Edits to a minibinder against a Photobacterium isochorismatase-like protein

The target was the isochorismatase-like domain-containing protein from Photobacterium.

Target sequence: MKKALVIIDFINDIVDLNGKIPSCAQQVIDNNTIENANRSILWAQSQHIPCIYIKVGFHNNYLDLPLHSPMFGKAQSINALNLNDWGTQFHQNLLIEKDDIVITKPRVNPFHNTQLDSVLSANKITDIYFCGVSTTWAIQSAARDAHDRDYQVHIIADACTAATEEEHNISLTTLSRIATIHQSTDIK

Starting binder sequence: GMTAEEFDRFAESLAAKVTKEMTREGLIAFLLSLAKEVEDSGLPDNVFFVAMRAVWAEYKKKKAQ

Modelled complex:
């Protein structure tokens, strides 16, 4: 059994109140989501489990922006998710160091056109633990893709959140059919 | 409970234990030991969160020197 912790989209535009699209910011504050992710990171590091950090973003010229996307298409007009800007930097409270591996994803799903699969394969990972935002989108997409790749999928529920508590809880209900649901205090 | 000033002083006292020589493994062990102490003492998780943030920030600062 070889484990990895994948930490998704704790970036300022999404989780800071001053971000351009701060859809998860209030929930992150209310639920201590980043703090619970930090507890999970400490667990992973104590067990020599690799931590893989994911951010979503677009080039400064937005050539990689899907203009027809309801979710992403207007990002350029408000300068959101720009890889040159503070908005795609990780939240200041997230435990991350300069040498930690960071994967930039161009879409919702962290497997889509990224090196995530290569990193997991190189380390012979069998069990993936997900935390991050949003439970409804990036976490949901990642978990379904990982499940179809025959990984054992784990969700650290209190280290995830969505735009609302209701969305978060509904997402966990669907995820529980394909993943083991944990709390950050229960992981061993 | 603790006032904001008391939390800040506590966090500063813990951050002061971080040295340039501290390894990443040593820091992780320190933080896990702190988490267990807070839990065993019945203190709220916020005590651990504030302390962890202060200790981690000091570690990054000293490693950048």
């Amino acid at each position: 059994m070889k484990k990895a912790l994948v930490i998704i989209d704790f970036i300022n535009d999404i989780v800071d109140l001053n971000g351009k699209i701060p859809s998860c910011a209030q929930q992150v504050i209310d639920n201590n989501t980043i703090e619970n992710a930090n507890r999970s990171i400490l667990w992973a590091q104590s067990q020599h489990i690799p931590c893989i950090y994911i951010k979503v973003g677009f080039h400064n010229n937005y050539l990689d922006l899907p203009l027809h996307s309801p979710m992403f298409g207007k990002a350029q007009s408000i300068n959101a998710l720009n890889l040159n800007d503070w908005g795609t930097q990780f939240h200041q409270n997230l435990l991350i160091e300069k040498d930690d591996i960071v994967i930039t994803k161009p879409r919702v799903n962290p497997f889509h056109n990224t090196q995530l699969d290569s990193v997991l394969s190189a380390n012979k990972i069998t069990d993936i633990y997900f935390c991050g935002v949003s439970t409804t989108w990036a976490i949901q997409s990642a978990a379904r893709d990982a499940h179809d790749r025959d990984y054992q999928v784990h969700i650290i529920a209190d280290a995830c959140t969505a735009a609302t508590e209701e969305e978060h809880n509904i997402s966990l209900t669907t995820l529980s059919r394909i993943a083991t649901i944990h709390q950050s205090t229960d992981i061993k | 409970g603790m006032t904001a000033e008391e939390f800040d002083r506590f966090a500063e006292s813990l951050a002061a234990k971080v040295t340039k020589e501290m390894t990443r493994e040593g820091l992780i062990a320190f933080l896990l030991s702190l988490a267990k102490e807070v839990e065993d003492s019945g203190l709220p998780d916020n005590v651990f969160f504030v302390a962890m943030r202060a200790v981690w920030a000091e570690y990054k600062k000293k490693k950048a020197q």

Every structure and every effect on binding described here was computed rather than measured.

1. The first variant changed binder Arg24 to Gln and Tyr59 to His. Arg24 had formed salt bridges with the target's loop residues Glu97 and Asp100, and both binder side chains had rested against Glu97. The pair was predicted to be severely damaging, so the starting design remained the running best. The variant could not be placed reliably on the target. Losing the charge pairing was a plausible cause, but the effects of the two edits could not be separated.

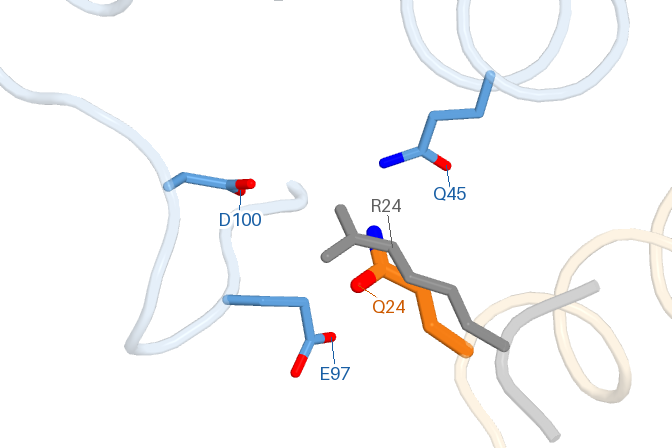
Binder Arg24 to Gln, with the old side chain in gray, the new one in orange, and target Gln45, Glu97 and Asp100 in blue. The close-ups each come from a single predicted structure, whose polar contacts are dashed; some don't hold up in repeat predictions, and the text doesn't count them.

2. Next, Ala35 in the binder's second helix, which had no stable contact with the target, was changed to Asp. Predicted affinity rose, and this variant became the running best. Asp35 formed a salt bridge with target Arg39, so the gain probably came from putting a negative charge within reach of that positive side chain.

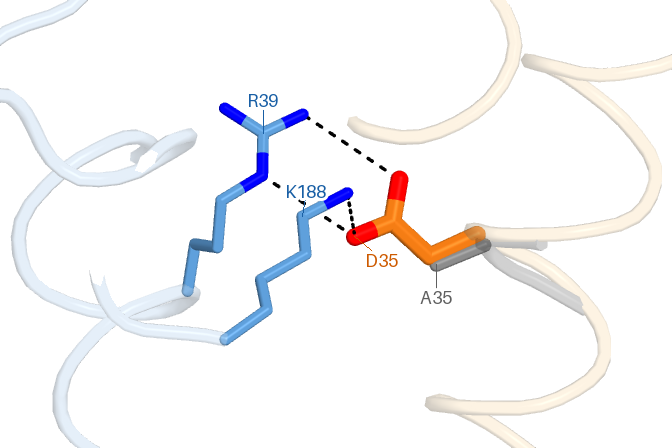
Binder Ala35 to Asp, shown with target Arg39 and Lys188.

3. Two binder edits then came together, Ile28 to Thr and Glu39 to Lys. Ile28 had lain against Leu42, Gln45 and Ser46 on a target helix, while Glu39 had paired with target Lys188. The variant ranked far better, and both edits were carried forward. Thr28 kept the Leu42 contact and hydrogen-bonded to Gln45, whereas Lys39 sat near the similarly charged target Arg39. Elsewhere, binder Trp56 left target Glu97, settled against Asn93 and gained hydrogen bonds to the backbone of Gln92 and Leu94. Threonine, with a methyl and a hydroxyl, may have suited its partly polar surroundings, although this variant alone could not assign the credit.

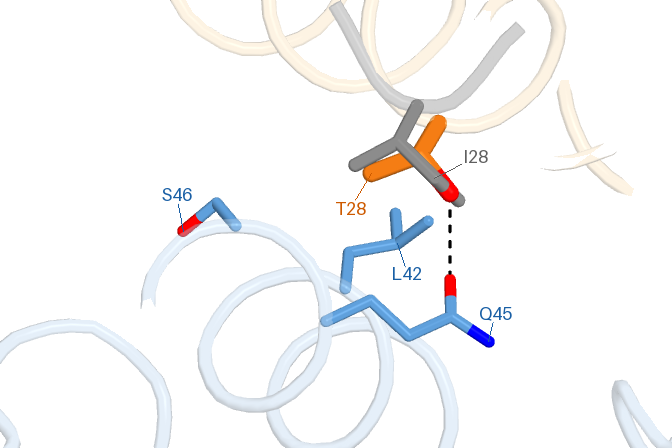
Binder Ile28 to Thr, shown with target Leu42, Gln45 and Ser46.

4. Binder Glu25, also in the second helix but without a lasting target contact, was changed to Ala. The edit was predicted to be neutral and was not kept. Alanine did not engage the target either, which suggested that this side chain mattered little to the interface.

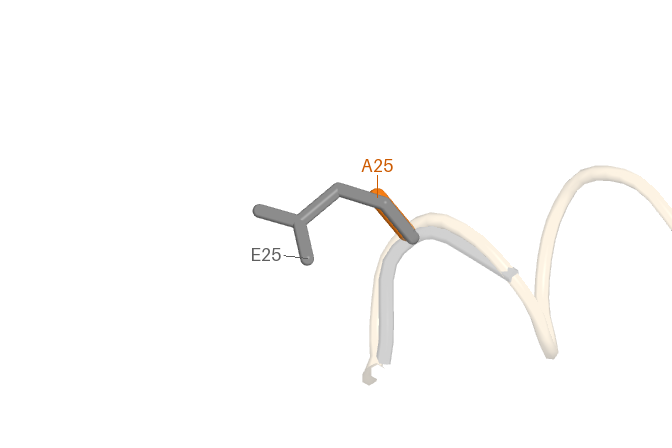
Binder Glu25 to Ala, with no target residue near enough to draw.

5. The edit of binder Leu31 to Gln replaced a side chain that had packed against target Leu42. Predicted affinity fell sharply, and the running best kept its leucine. Gln31 still reached Leu42, but other contacts shifted: binder Phe49 lost target Arg39, and binder Trp56 lost its Gln92 hydrogen bond and Asn93 contact. New packing by binder Thr28 and Phe48 evidently did not compensate. A polar amide was probably a poor partner for the hydrophobic Leu42.

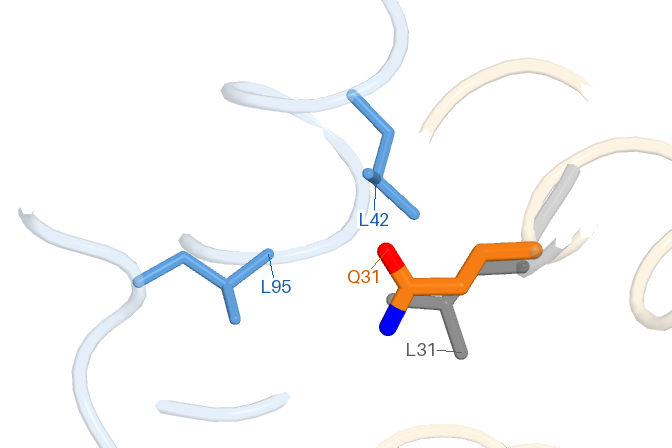
Binder Leu31 to Gln, shown with target Leu42 and Leu95.

6. Farther along the second helix, binder Ser41, which made no consistent contact with the target, became Ala. This variant ranked about level with the running best and was set aside. Ala41 picked up no contact, so the hydroxyl appeared dispensable.

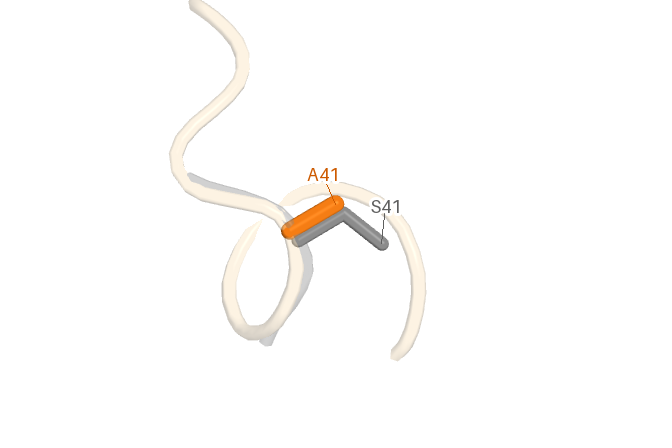
Binder Ser41 to Ala, with no target residue within drawing distance.

7. Binder Leu32 to Phe was combined with Arg53 to Met. Leu32 had touched target Leu42, while Arg53, in the third helix, had formed a salt bridge with target Glu35 and leaned on Asn93. Together the edits were predicted to be strongly deleterious, and neither was retained. Phe32 spread across target Leu42, Trp43 and Ser46, and Met53 kept Asn93 but lost the salt bridge. Binder Trp56 again came away from Gln92 and Asn93. The missing charge, the bulkier ring or both could have been responsible.

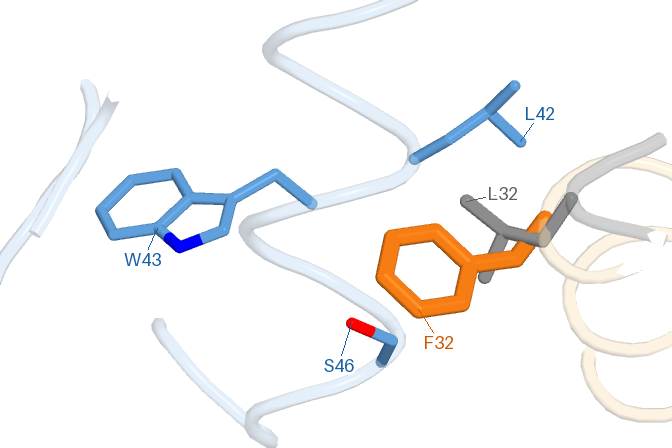
Binder Leu32 to Phe, shown with target Leu42, Trp43 and Ser46.

8. In the binder's first helix, Phe7, which had no persistent target contact, was changed to Ile. The edit was predicted to be beneficial and joined the running best. Ile7 made no stable contact either, so the contacts did not explain the result. An effect on how the binder's own helices fitted together was possible, but only a conjecture.

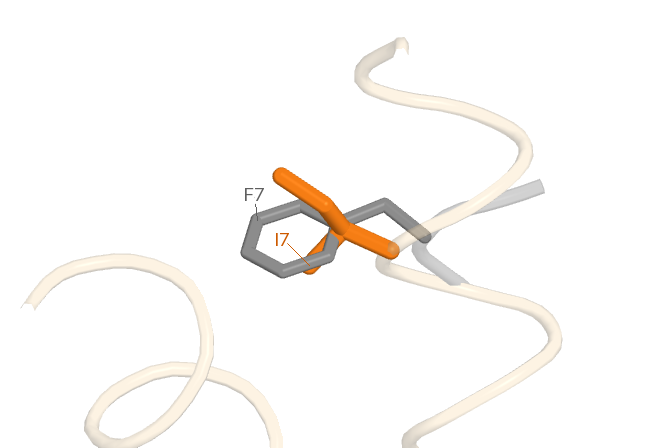
Binder Phe7 to Ile, with no target residue close enough to appear.

9. Binder Tyr59 was then changed to Glu. In the running best, this third-helix tyrosine both packed against target Glu97 and hydrogen-bonded to it. The variant ranked far worse and was dropped. Glu59 put a negative charge beside Glu97, and the salt bridge from binder Arg24 to Glu97 disappeared as well. Repulsion between the carboxylates likely unsettled this part of the interface.

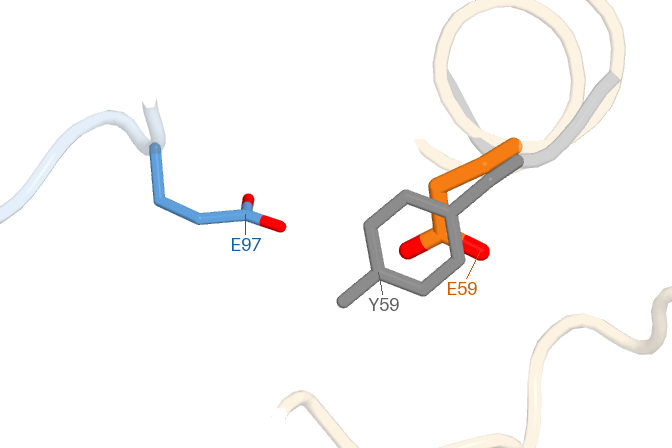
Binder Tyr59 to Glu, shown with target Glu97.

10. The edit of binder Phe48 to Asn concerned a third-helix residue that only grazed target Arg39 and Leu42. A large fall in predicted affinity followed, so Phe48 stayed. Asn48 made just a glancing contact with Arg39, and binder Met52 lost its packing against target Glu35 and Asn38. The ring may have held neighboring binder side chains in place, a role that its slight direct contact would not reveal.

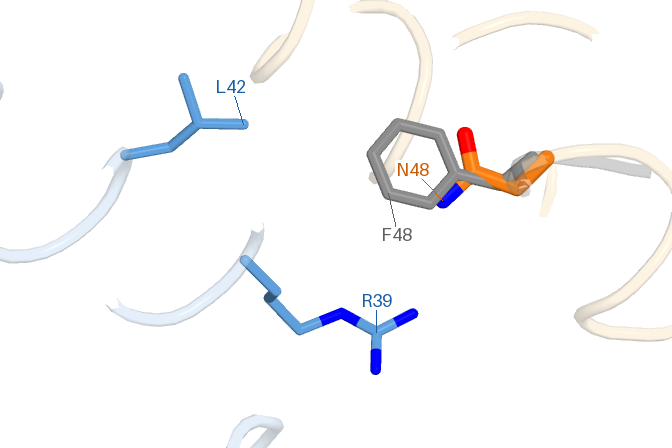
Binder Phe48 to Asn, shown with target Arg39 and Leu42.

11. Its neighbor, binder Phe49, lay against target Asn32, Glu35 and Arg39 and was changed to Tyr. This was predicted to be tolerated, without a gain, and the running best was unchanged. Tyr49 kept Asn32 and Glu35, gave up Arg39 and hydrogen-bonded to target Asn36. The retained ring seemed to do much the same job, with the new bond perhaps offsetting the lost packing.

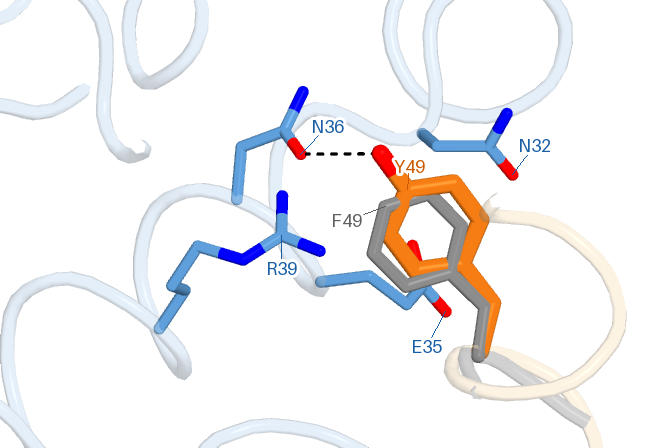
Binder Phe49 to Tyr, shown with target Asn32, Glu35, Asn36 and Arg39.

12. Binder Lys39, whose positive charge sat near target Arg39, was changed back to Glu. Predicted affinity held about steady, and Lys39 remained in the running best. Glu39 formed no lasting target contact. Since either charge served here, the large gain in variant 3 probably came from Ile28 to Thr.

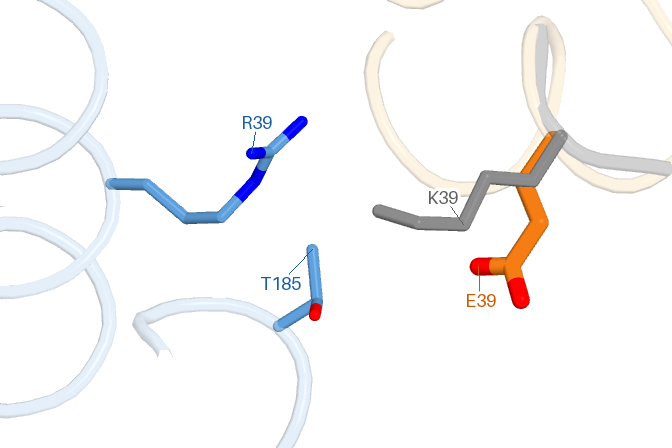
Binder Lys39 to Glu, shown with target Arg39 and Thr185.

13. Binder Leu31, still in contact with target Leu42, was this time changed to Arg. The edit was predicted to be highly damaging and was not carried forward. No dependable arrangement of the complex emerged, so there were no new contacts to read. Taken with the glutamine variant, the result suggested that this position needed a nonpolar side chain.

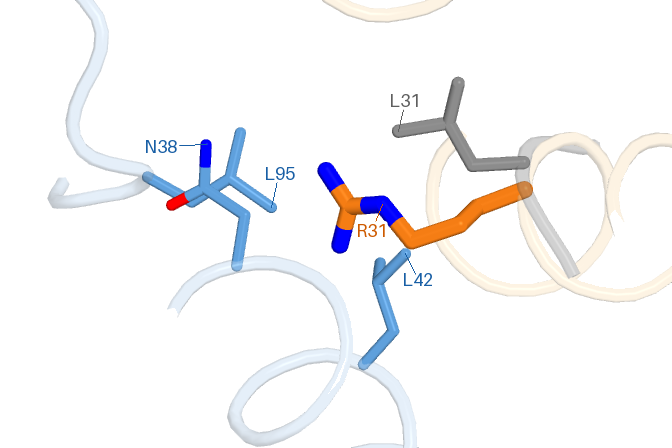
Binder Leu31 to Arg, with the variant laid onto the earlier design's pose beside target Asn38, Leu42 and Leu95.

14. Binder Tyr59 to Arg replaced the ring and hydroxyl that engaged target Glu97. The ranking was essentially unchanged, and the tyrosine stayed. Arg59 formed a salt bridge with Glu97, which apparently stood in for the tyrosine's packing and hydrogen bond. Set against the glutamate variant, this implied that complementing Glu97 mattered more than having an aromatic ring.

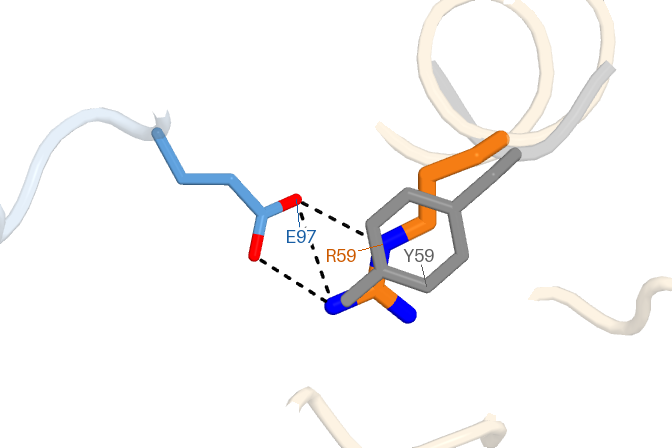
Binder Tyr59 to Arg, shown with target Glu97.

15. Binder Phe49, with its contacts to target Asn32, Glu35 and Arg39, was changed to Thr. This variant ranked worse and was not adopted. Thr49 reached only Glu35, while binder Arg53 gained packing on that same residue and binder Lys39 no longer sat near target Arg39. Tyrosine had also given up Arg39 without penalty, so the likelier cost was the loss of a broad ring that extended to Asn32.

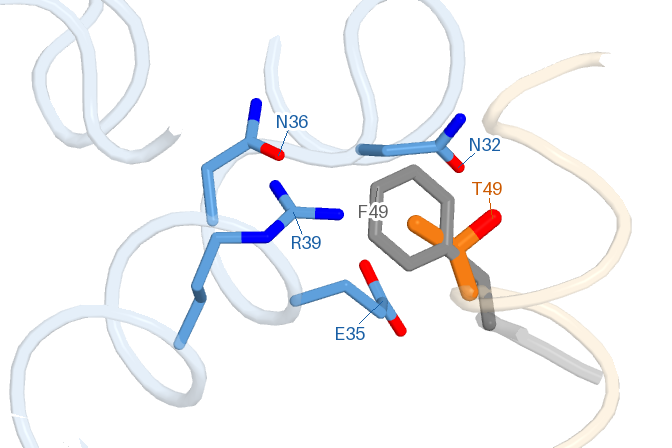
Binder Phe49 to Thr, shown with target Asn32, Glu35, Asn36 and Arg39.

The best design overall was variant 8, which carried Phe7 to Ile, Ile28 to Thr, Ala35 to Asp and Glu39 to Lys. It ranked far better than the start, and its interface was predicted with confidence.

Final binder sequence: GMTAEEIDRFAESLAAKVTKEMTREGLTAFLLSLDKEVKDSGLPDNVFFVAMRAVWAEYKKKKAQ

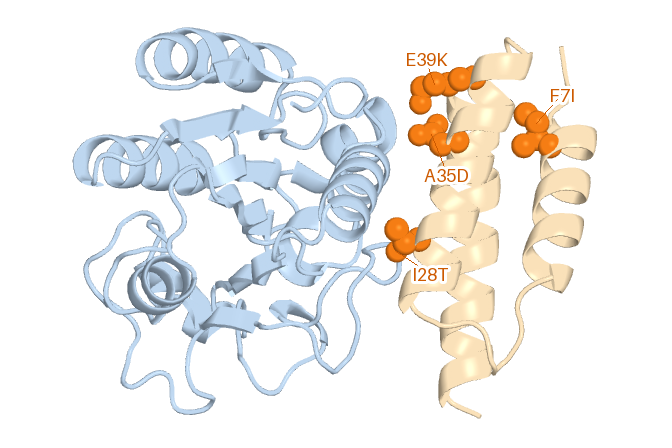
The whole final complex, with the target in pale blue, the binder in pale orange and the side chains that differ from the start as orange spheres.

Overall, the predictions favored a binder whose second and third helices combined hydrophobic packing with matched charges. Around target Leu42, they favored nonpolar binder Leu31, accompanied by Leu32, and probably the small, partly polar Thr28, which in the final model packed against Leu42 and Gln45 without the earlier hydrogen bond. Target Arg39 was met by acidic binder Asp35 and Asp45. An aromatic ring, Phe or Tyr, was preferred at binder position 49, and Phe48 appeared to support Met52 against target Glu35 and Asn38.

Along the target's loop, the favored design laid binder Trp56 across Asn93 to Ile96, with hydrogen bonds to the backbone of Gln92 and Leu94. Binder Lys60 also bonded to the Gln92 backbone, and binder Arg53 linked target Asn93 and Glu35. The target's acidic Glu97 and Asp100 were paired with binder Arg24, and Glu97 was suited by a hydrogen-bond donor or positive charge, Tyr or Arg, at binder position 59.

On the binder, the predictions disfavored a polar or charged residue at position 31, a small polar replacement for the ring at 48 or 49, and an acid at 59. They also weighed against Gln24 with His59 and Phe32 with Met53, although those edits were assessed only as pairs.